# Reshaping a minibinder for Spt5

The starting design is a 67-residue minibinder that lays its third strand alongside a strand of its target, the transcription elongation factor Spt5 from Thermoprotei. All structures and binding effects here come from computation, not from measurement.

Target sequence: MESSSESGGTGTKRVRALPKYVILRTTAGQEVNVALMLEASSQALKSKGIYSIIVPPEIKGYIIIETEGLHIVHRVARDIKHVKGKAMGSLRPDEVERLIKVKPPIEELRPGDIVEIISGPFKGLKASVISVDTQKNLVTLNILEASFKMEATIPADNVRLYKRR

Starting binder: GFADLDPRTATAADVRRAGRELEPGVPPEEVEIEVEELPPVNGRRRFLVRFKRRGETVEARLELPAN

Predicted starting complex, target first:
Amino acid sequence: MESSSESGGTGTKRVRALPKYVILRTTAGQEVNVALMLEASSQALKSKGIYSIIVPPEIKGYIIIETEGLHIVHRVARDIKHVKGKAMGSLRPDEVERLIKVKPPIEELRPGDIVEIISGPFKGLKASVISVDTQKNLVTLNILEASFKMEATIPADNVRLYKRR
Amino acid sequence: GFADLDPRTATAADVRRAGRELEPGVPPEEVEIEVEELPPVNGRRRFLVRFKRRGETVEARLELPAN
């Protein structure tokens, strides 16, 4: 009858030959301040093994630290104001890239999707995606208009996803 | 706009004028509009319309309804 679920931390101590990305919780709105204090503390302690400190543009209350080990982050962060608890988690490099990179809209687009055109002569119209050219950052659209047929090739930056098929 | 074009009589100049209406309030010197009539498909007249602004080109293939 006893629960078999395990209590305890998740892989916060995954130290390998390659650097790890860990998450440090902060007071929302203090992310940059905490990052600056971490850098200053690391320098003051002559700490090695913190390679980068990342403030994701779309996420509040967290920062990401590229480090050789979680214990290094705990030492450097010990007395820093606005740090909320211990560093935790481990992110794969591809997960970090998605959090900090502003993806071009074209990588989110698939044929059949409905988009809204947000710039240029067809601004405000809806269209379905016919094809995507990631090399040229162009999208070919079927403009949704009742009285005539029109295909347009426009920069992917000029659309946003409206409805996934 | 393009909906007002007469499929039998519209000219490239008419198509250009209709295209210009899609960017009201943009000075004419800031957008160059090129129009070329294409071979018809299934009796429907077609036009290639290019809107050029600051090195960016939007290209559209317009197919008018059958008359």
């Amino acid at each position: 009858m006893e629960s078999s679920s395990e209590s305890g931390g998740t892989g916060t101590k995954r130290v390998r030959a390659l650097p790890k990305y860990v998450i440090l919780r902060t007071t929302a709105g203090q992310e940059v301040n905490v990052a600056l204090m971490l850098e200053a503390s690391s320098q003051a302690l002559k700490s090695k093994g913190i390679y980068s400190i990342i403030v994701p543009p779309e996420i509040k209350g967290y920062i990401i630290i590229e480090t050789e080990g979680l214990h290094i982050v705990h030492r450097v962060a010990r007395d820093i104001k606005h740090v909320k608890g211990k560093a935790m988690g481990s992110l794969r490099p591809d997960e970090v890239e998605r959090l900090i990179k502003v993806k071009p809209p074209i990588e989110e687009l698939r044929p059949g999707d409905i988009v809204e055109i947000i710039s240029g002569p067809f601004k405000g119209l809806k269209a379905s995606v016919i094809s995507v050219d990631t090399q040229k950052n162009l999208v070919t659209l079927n403009i949704l208009e009742a009285s005539f047929k029109m295909e347009a090739t426009i920069p992917a930056d000029n659309v946003r996803l409206y409805k996934r098929r | 706009g393009f909906a007002d074009l007469d499929p039998r009589t519209a000219t490239a100049a008419d198509v250009r004028r209709a295209g210009r209406e899609l960017e009201p309030g943009v000075p004419p010197e800031e957008v160059e509009i090129e129009v070329e009539e294409l071979p018809p498909v299934n009796g429907r007249r077609r036009f290639l319309v290019r809107f050029k602004r600051r090195g960016e080109t939007v290209e559209a293939r317009l197919e008018l309804p059958a008359n």

Binder residues Glu59, Arg61 and Glu63 form backbone hydrogen bonds with the target's Thr153, Glu151 and Lys149. Beside this seam, binder Leu22, Phe51 and Val58 gather around target Pro121 and Phe122, while binder Phe2, Ala3 and Leu62 meet target Phe148. Each candidate is built on the best design so far, the current lead, and compared with it.

## Phe2Ala/Val58Asn/Ala60Leu/Arg61Glu

Should we worry that Phe2Ala/Val58Asn/Ala60Leu/Arg61Glu might wreck binding?

Prediction: Yes, binding is expected to worsen sharply, and no reliable pose emerges. In the starting binder, Phe2, Val58 and Ala60 cover a hydrophobic target surface that includes Phe122 and Met150. Shrinking the first, making the second polar and enlarging the third could each spoil that fit, as could reversing the charge at 61.

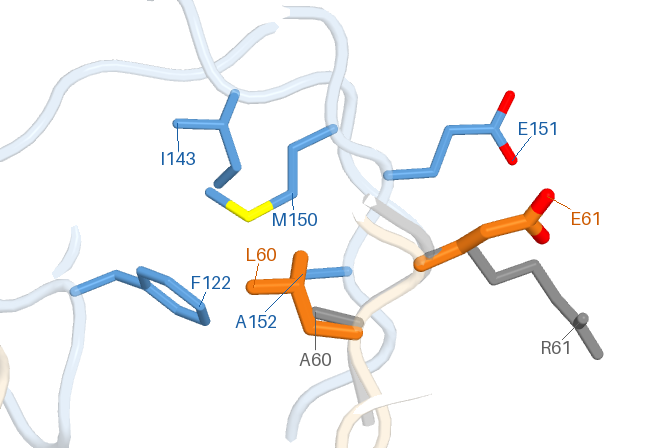
Ala60Leu/Arg61Glu laid onto the earlier pose, with old side chains gray, new ones orange, and target residues including Phe122, Met150 and Glu151 blue. Only one of the repeated predictions is pictured each time, with dashes for its possible hydrogen bonds; only those that persist from model to model count as bonds in the text.

## Leu62Asp

What does Leu62Asp do to binding?

Prediction: It severely impairs modelled binding, leaving the binder's placement uncertain. Leu62 rests against the target's Phe148, and a charged aspartate, which prefers water, is probably a poor partner for that aromatic ring.

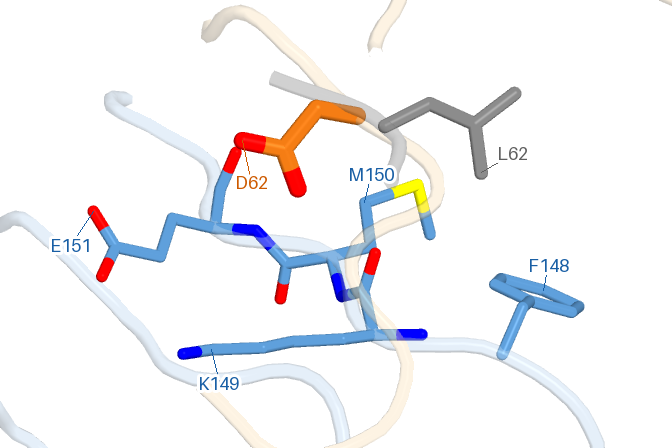
Leu62Asp laid onto the earlier pose, beside target Phe148 and Met150.

## Glu32Arg

How does Glu32Arg change binding?

Prediction: It boosts computed binding, and this candidate becomes the current lead. Position 32 lies in the binder's first strand, where neither side chain keeps a steady hold on the target, so the contacts do not explain the gain.

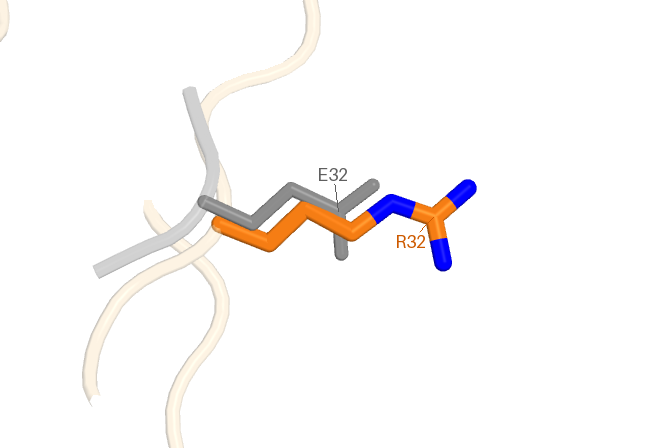
Glu32Arg, with no target residue close enough to draw.

## Glu59Asp

Is there reason to fear that Glu59Asp harms binding?

Prediction: Yes, binding is predicted to weaken. The shorter residue keeps its negative charge and the backbone bond to target Thr153. Elsewhere, binder Phe2 and Glu23 lose the contacts they have in the current lead with target Phe122 and Gly120, suggesting a small shift in seating.

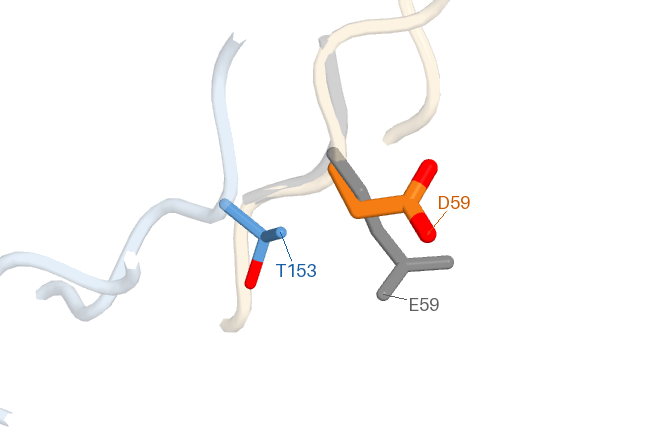
Glu59Asp beside target Thr153.

## Glu56Arg

What effect does Glu56Arg have on binding?

Prediction: It greatly impairs computed binding. This third-strand position still leans on target Pro155, but trades a hydrogen bond to target Asn158 for a salt bridge with Asp157. Binder Phe2 and Glu23 again let go of target Phe122 and Gly120. The new charge pair apparently cannot cover those losses.

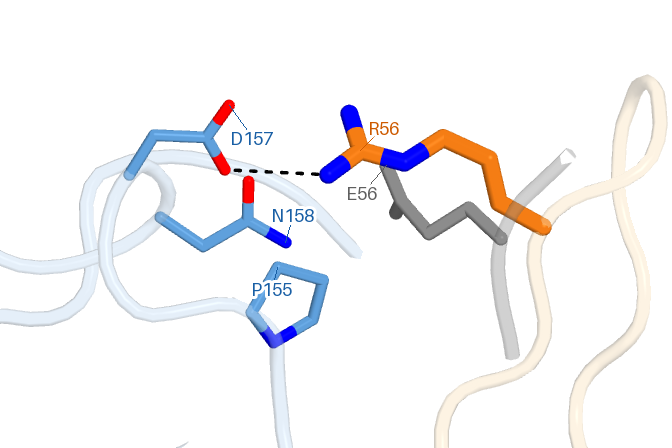
Glu56Arg with target Pro155, Asp157 and Asn158.

## Leu22Ile/Glu56Gln/Arg61Glu/Pro65Asp

Briefly, how does Leu22Ile/Glu56Gln/Arg61Glu/Pro65Asp alter binding?

Prediction: It badly erodes modelled binding, with no dependable pose. The replacements affect binder contacts with target Pro121 and Phe122 (Leu22), Pro155 and Asn158 (Glu56), Glu151 (Arg61) and, faintly, Phe148 (Pro65). Repulsion between the new Glu61 and target Glu151 is plausible, but is not tested alone.

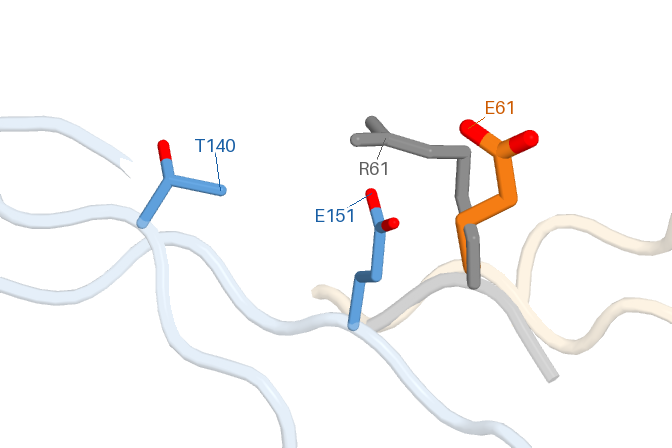
Arg61Glu near target Thr140 and Glu151.

## Phe2Leu/Glu56Arg/Val58Trp/Leu64Phe

Should we worry that Phe2Leu/Glu56Arg/Val58Trp/Leu64Phe might spoil binding?

Prediction: No, binding is expected to improve, and all four replacements join Glu32Arg in the current lead.

Binder Trp58 keeps valine's contacts with target Pro121, Phe122 and Ile154, while its larger ring reaches Gly120 and Pro155. It also hydrogen-bonds to target Asn158. In the binder's loops, Phe64 reaches target Phe148, which Leu64 does not hold, and Leu5 and Pro7 settle there too. Binder Leu2 keeps target Met150 but gives up Phe122 and Phe148.

Binder Arg56, so costly alone, again pairs with target Asp157. Perhaps Trp58 compensates by taking over the bond to Asn158, though no single replacement can claim the credit.

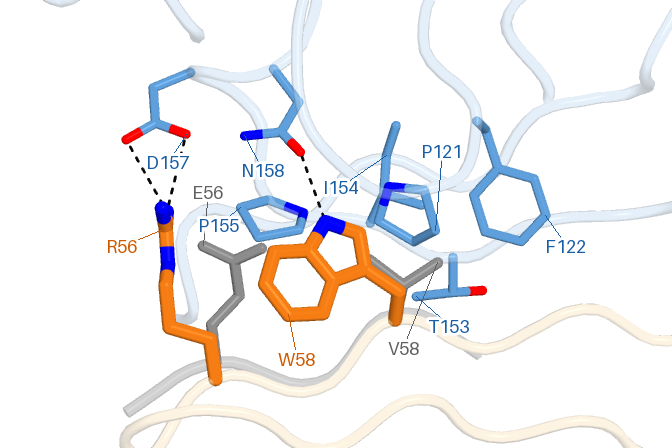
Val58Trp/Glu56Arg among target Pro121, Phe122, Pro155, Asp157 and Asn158.

## Glu59His

What does Glu59His do to binding?

Prediction: It impairs computed binding. The backbone bond to target Thr153 survives, and binder Glu63 even gains a salt bridge with target Lys149. These contacts leave the decline unexplained.

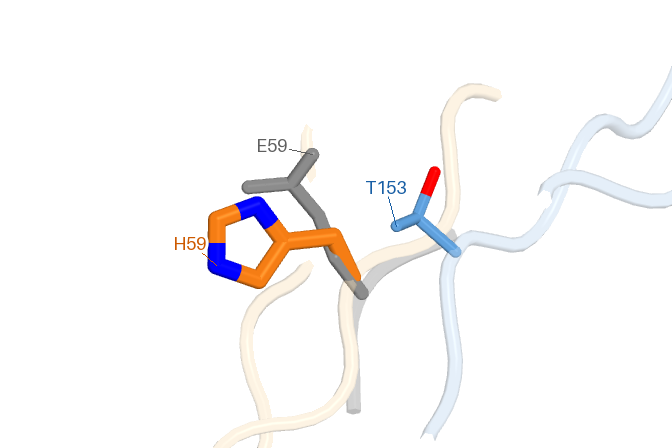
Glu59His beside target Thr153, with the old binder laid onto the new pose.

## Thr57Val

In short, how does Thr57Val change binding?

Prediction: It leaves modelled binding about as is, and Thr57 stays. Either side chain only grazes target Thr153 and Pro155 from the third strand, so exchanging a hydroxyl for a methyl probably matters little.

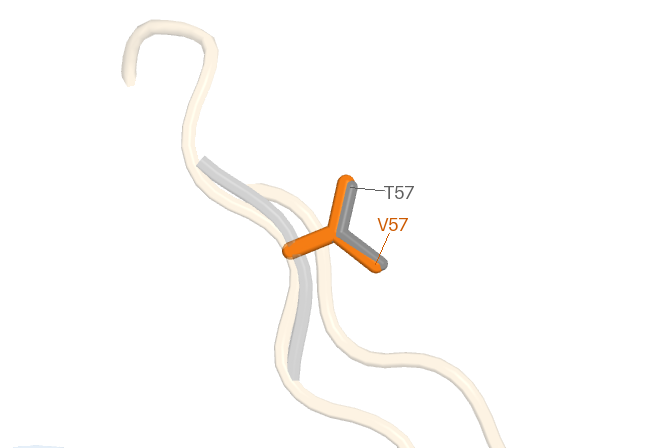
Thr57Val, with no target residue near enough to show.

## Leu5Met

Is Leu5Met a threat to binding?

Prediction: Yes, binding is expected to drop. Both loop residues lie against target Phe148. Branched leucine may fit the ring more snugly than flexible methionine, though the contacts show no difference.

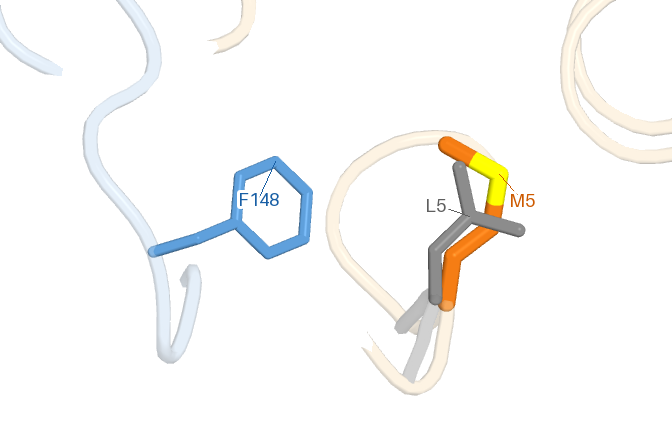
Leu5Met beside target Phe148.

## Leu2Asp

What happens to binding with Leu2Asp?

Prediction: Computed binding falls steeply, and the binder finds no convincing pose. Leu2 covers target Met150 from the binder's opening loop. As at position 62, putting a charge against a nonpolar surface is the likely problem.

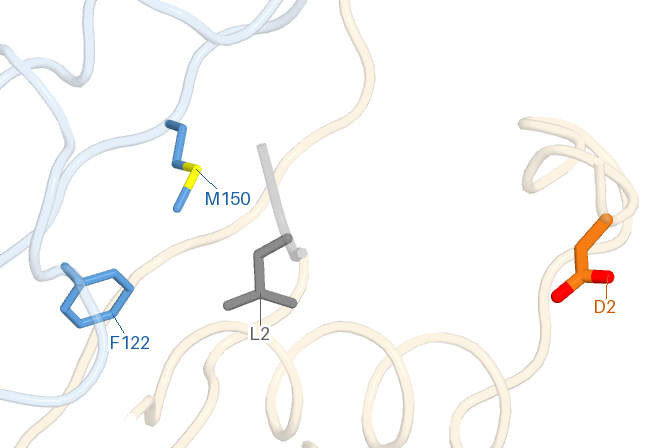
Leu2Asp laid onto the earlier pose, near target Phe122 and Met150.

## Glu59Thr

Put simply, how does Glu59Thr change binding?

Prediction: It erodes modelled binding. Threonine generally suits strands, the backbone bond to target Thr153 holds, and binder Arg61 and Glu63 gain salt bridges with target Glu151 and Lys149. Glutamate nevertheless beats it, as it does aspartate and histidine, for reasons the contacts do not reveal.

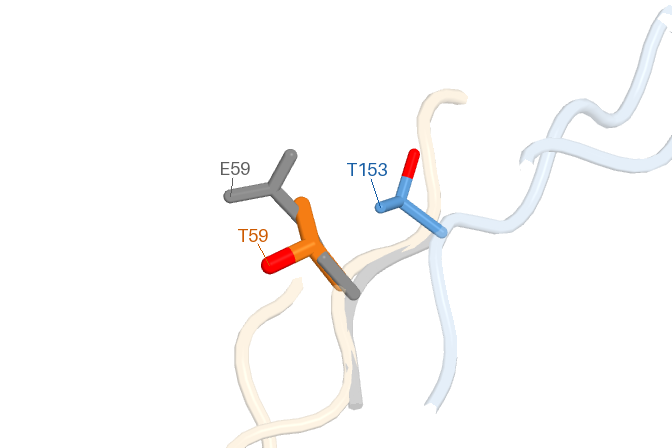
Glu59Thr beside target Thr153, with the old binder laid onto the new pose.

## Gly19Ala

Should we worry that Gly19Ala might wreck binding?

Prediction: No, binding is predicted to improve, and Ala19 enters the current lead. Neither residue makes lasting contact with the target. Position 19 is in the binder's first helix, and alanine favors helices more than glycine does, so it may steady the fold.

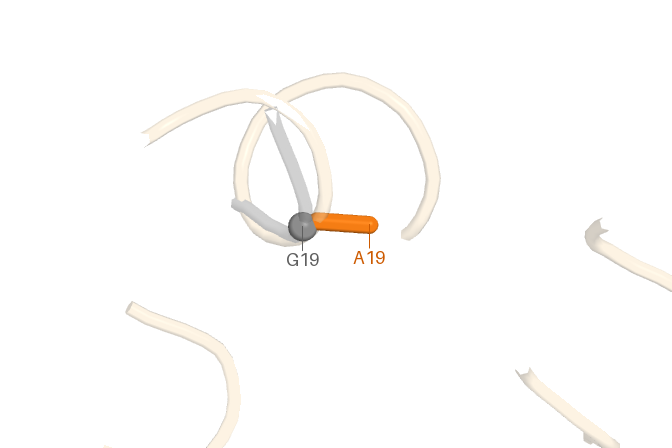
Gly19Ala, with no target residue within drawing range.

## Ala3Gln

What does Ala3Gln do to binding?

Prediction: It leaves computed binding essentially unchanged, so Ala3 stays. In the current lead, this loop residue touches target Leu125. The longer glutamine also reaches target Ala146, but the added contact brings no evident benefit.

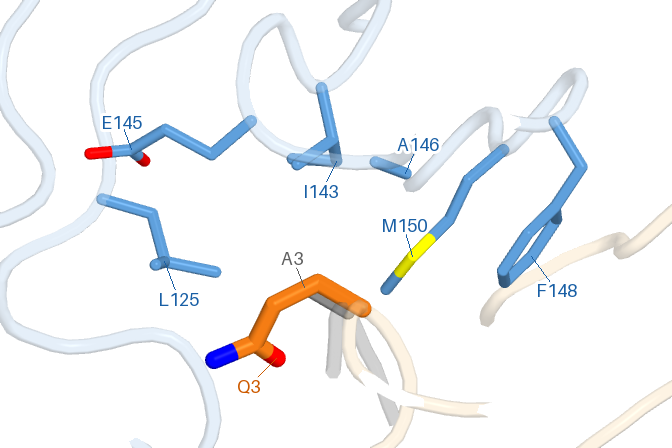
Ala3Gln among target residues including Leu125 and Ala146.

## Arg56Leu/Trp58Val/Arg61His/Asn67Gln

How does Arg56Leu/Trp58Val/Arg61His/Asn67Gln change binding?

Prediction: It erodes modelled binding, and the binder adopts a different pose. Binder Leu56 and Val58 now lie near target Glu39 and Ile53, while binder His61 makes a backbone bond to target Val55. Binder position 67 remains free. Losing the tryptophan's broad footprint around target Phe122 and the salt bridge to target Asp157 may weaken the original site's appeal, but the effects cannot be separated.

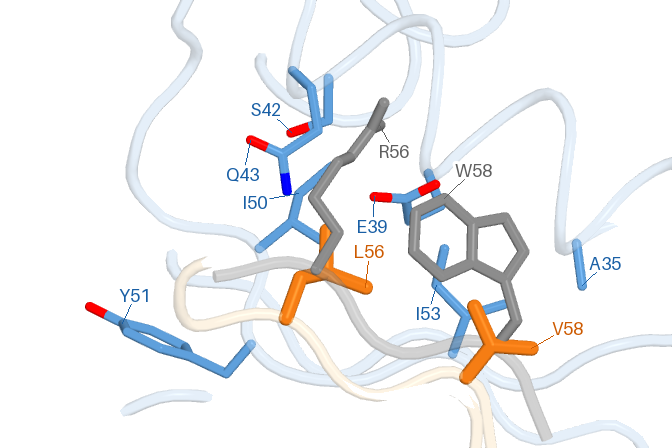
Trp58Val/Arg56Leu near target Ala35, Glu39, Ile50 and Ile53, with the old binder laid onto the new pose.

## Ala3Val/Pro7Gln/Phe51Leu/Thr57Met

Is there reason to fear that Ala3Val/Pro7Gln/Phe51Leu/Thr57Met harms binding?

Prediction: Yes, binding is expected to worsen. Binder Val3 adds target Ala146 and Met150, and Met57 stays peripheral. However, Gln7 only brushes target Phe148, where proline sits firmly, and second-strand Leu51 loses target Phe122. Binder Leu2 and Leu22 move onto Phe122, while Glu23 leaves target Lys123. The lost contacts may outweigh the new ones.

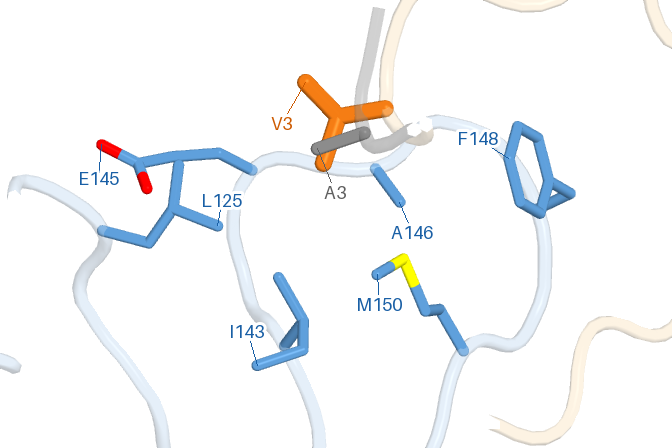
Ala3Val among target residues including Leu125, Ala146 and Met150.

## Arg61Met

What effect does Arg61Met have on binding?

Prediction: It severely impairs computed binding, and no trustworthy pose remains. Arg61 bonds to target Glu151 through its backbone, which methionine could also do. The side chain therefore seems to matter, perhaps because its positive charge complements that glutamate.

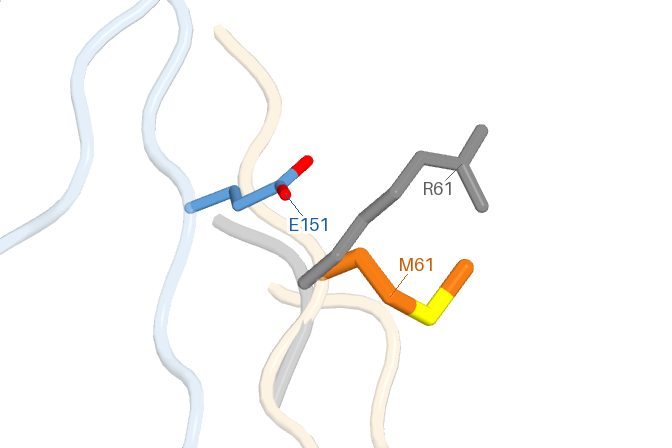
Arg61Met laid onto the earlier pose, beside target Glu151.

## Pro7Tyr/Glu23Trp/Arg56Phe/Arg61Tyr

Briefly, how does Pro7Tyr/Glu23Trp/Arg56Phe/Arg61Tyr alter binding?

Prediction: It sharply erodes modelled binding. Binder Tyr61 keeps the backbone bond, but Tyr7 merely skims target Phe148, Trp23 shifts from target Lys123 to Gly120 and Pro121, and Phe56 loses target Pro155 and Asp157. Binder Leu2, Leu5 and Trp58 also slip off target Met150, Phe148 and Phe122, respectively, with Leu2 moving to Phe148. Together, the new rings appear to unsettle the existing fit.

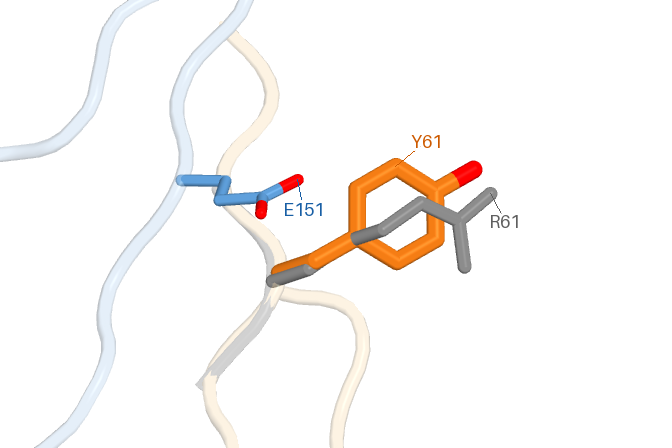
Arg61Tyr beside target Glu151.

## Glu23Met

Should we worry that Glu23Met might spoil binding?

Prediction: Yes, binding is predicted to worsen greatly. This loop position leaves target Lys123 for Pro121, and binder Leu22 gains target Pro121 and Phe122. Farther away, binder Leu2 moves from target Met150 to Phe148, which binder Leu5 and Pro7 release. A glutamate near the lysine may help orient the binder, although no salt bridge appears.

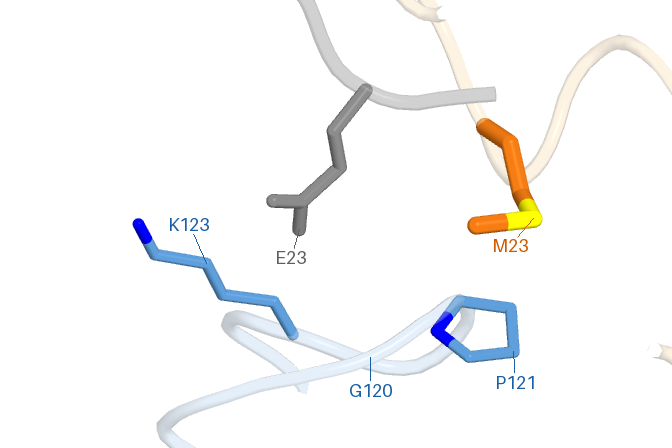
Glu23Met with target Gly120, Pro121 and Lys123.

## The resulting design

The best design overall is the Gly19Ala candidate, which carries Phe2Leu/Gly19Ala/Glu32Arg/Glu56Arg/Val58Trp/Leu64Phe. It is predicted to bind far better than the start, with a confidently modelled interface.

Final binder: GLADLDPRTATAADVRRAARELEPGVPPEEVRIEVEELPPVNGRRRFLVRFKRRGRTWEARLEFPAN

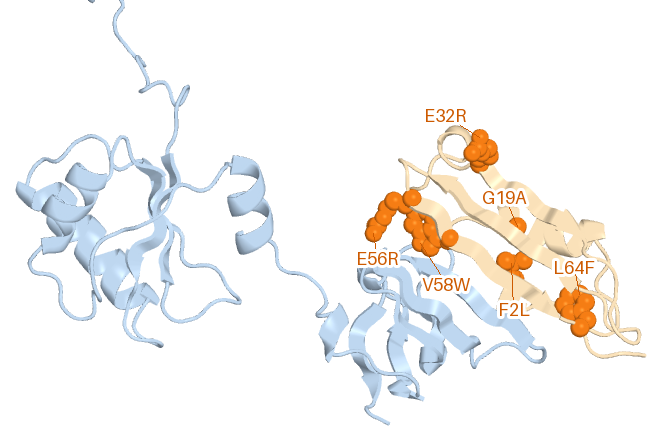
The whole final complex, with the target pale blue, the binder pale orange and side chains that differ from the start as orange spheres.

## What Spt5 wants from a binder

The predictions favor strand pairing through binder positions 59, 61 and 63, flanked by hydrophobic cover. Binder Phe51, Trp58 and Ala60 surround target Phe122, while Leu2, Leu5, Pro7, Leu62 and Phe64 cover the target's Phe148 and Met150 patch. Leu2, Arg56, Trp58 and Phe64 are supported only as a group, and Arg56 alone is strongly disfavored.

Among the binder's charged residues, the predictions prefer glutamate at 23 and 59 and arginine at 61 to every alternative tried, even where the visible bond uses the backbone. They also favor Ala19 and Arg32, which have no steady target contact. They argue against aspartate at hydrophobic positions 2 and 62, against trading Glu23 or Arg61 for a greasy side chain, and against assuming that an extra contact or salt bridge makes a better binder.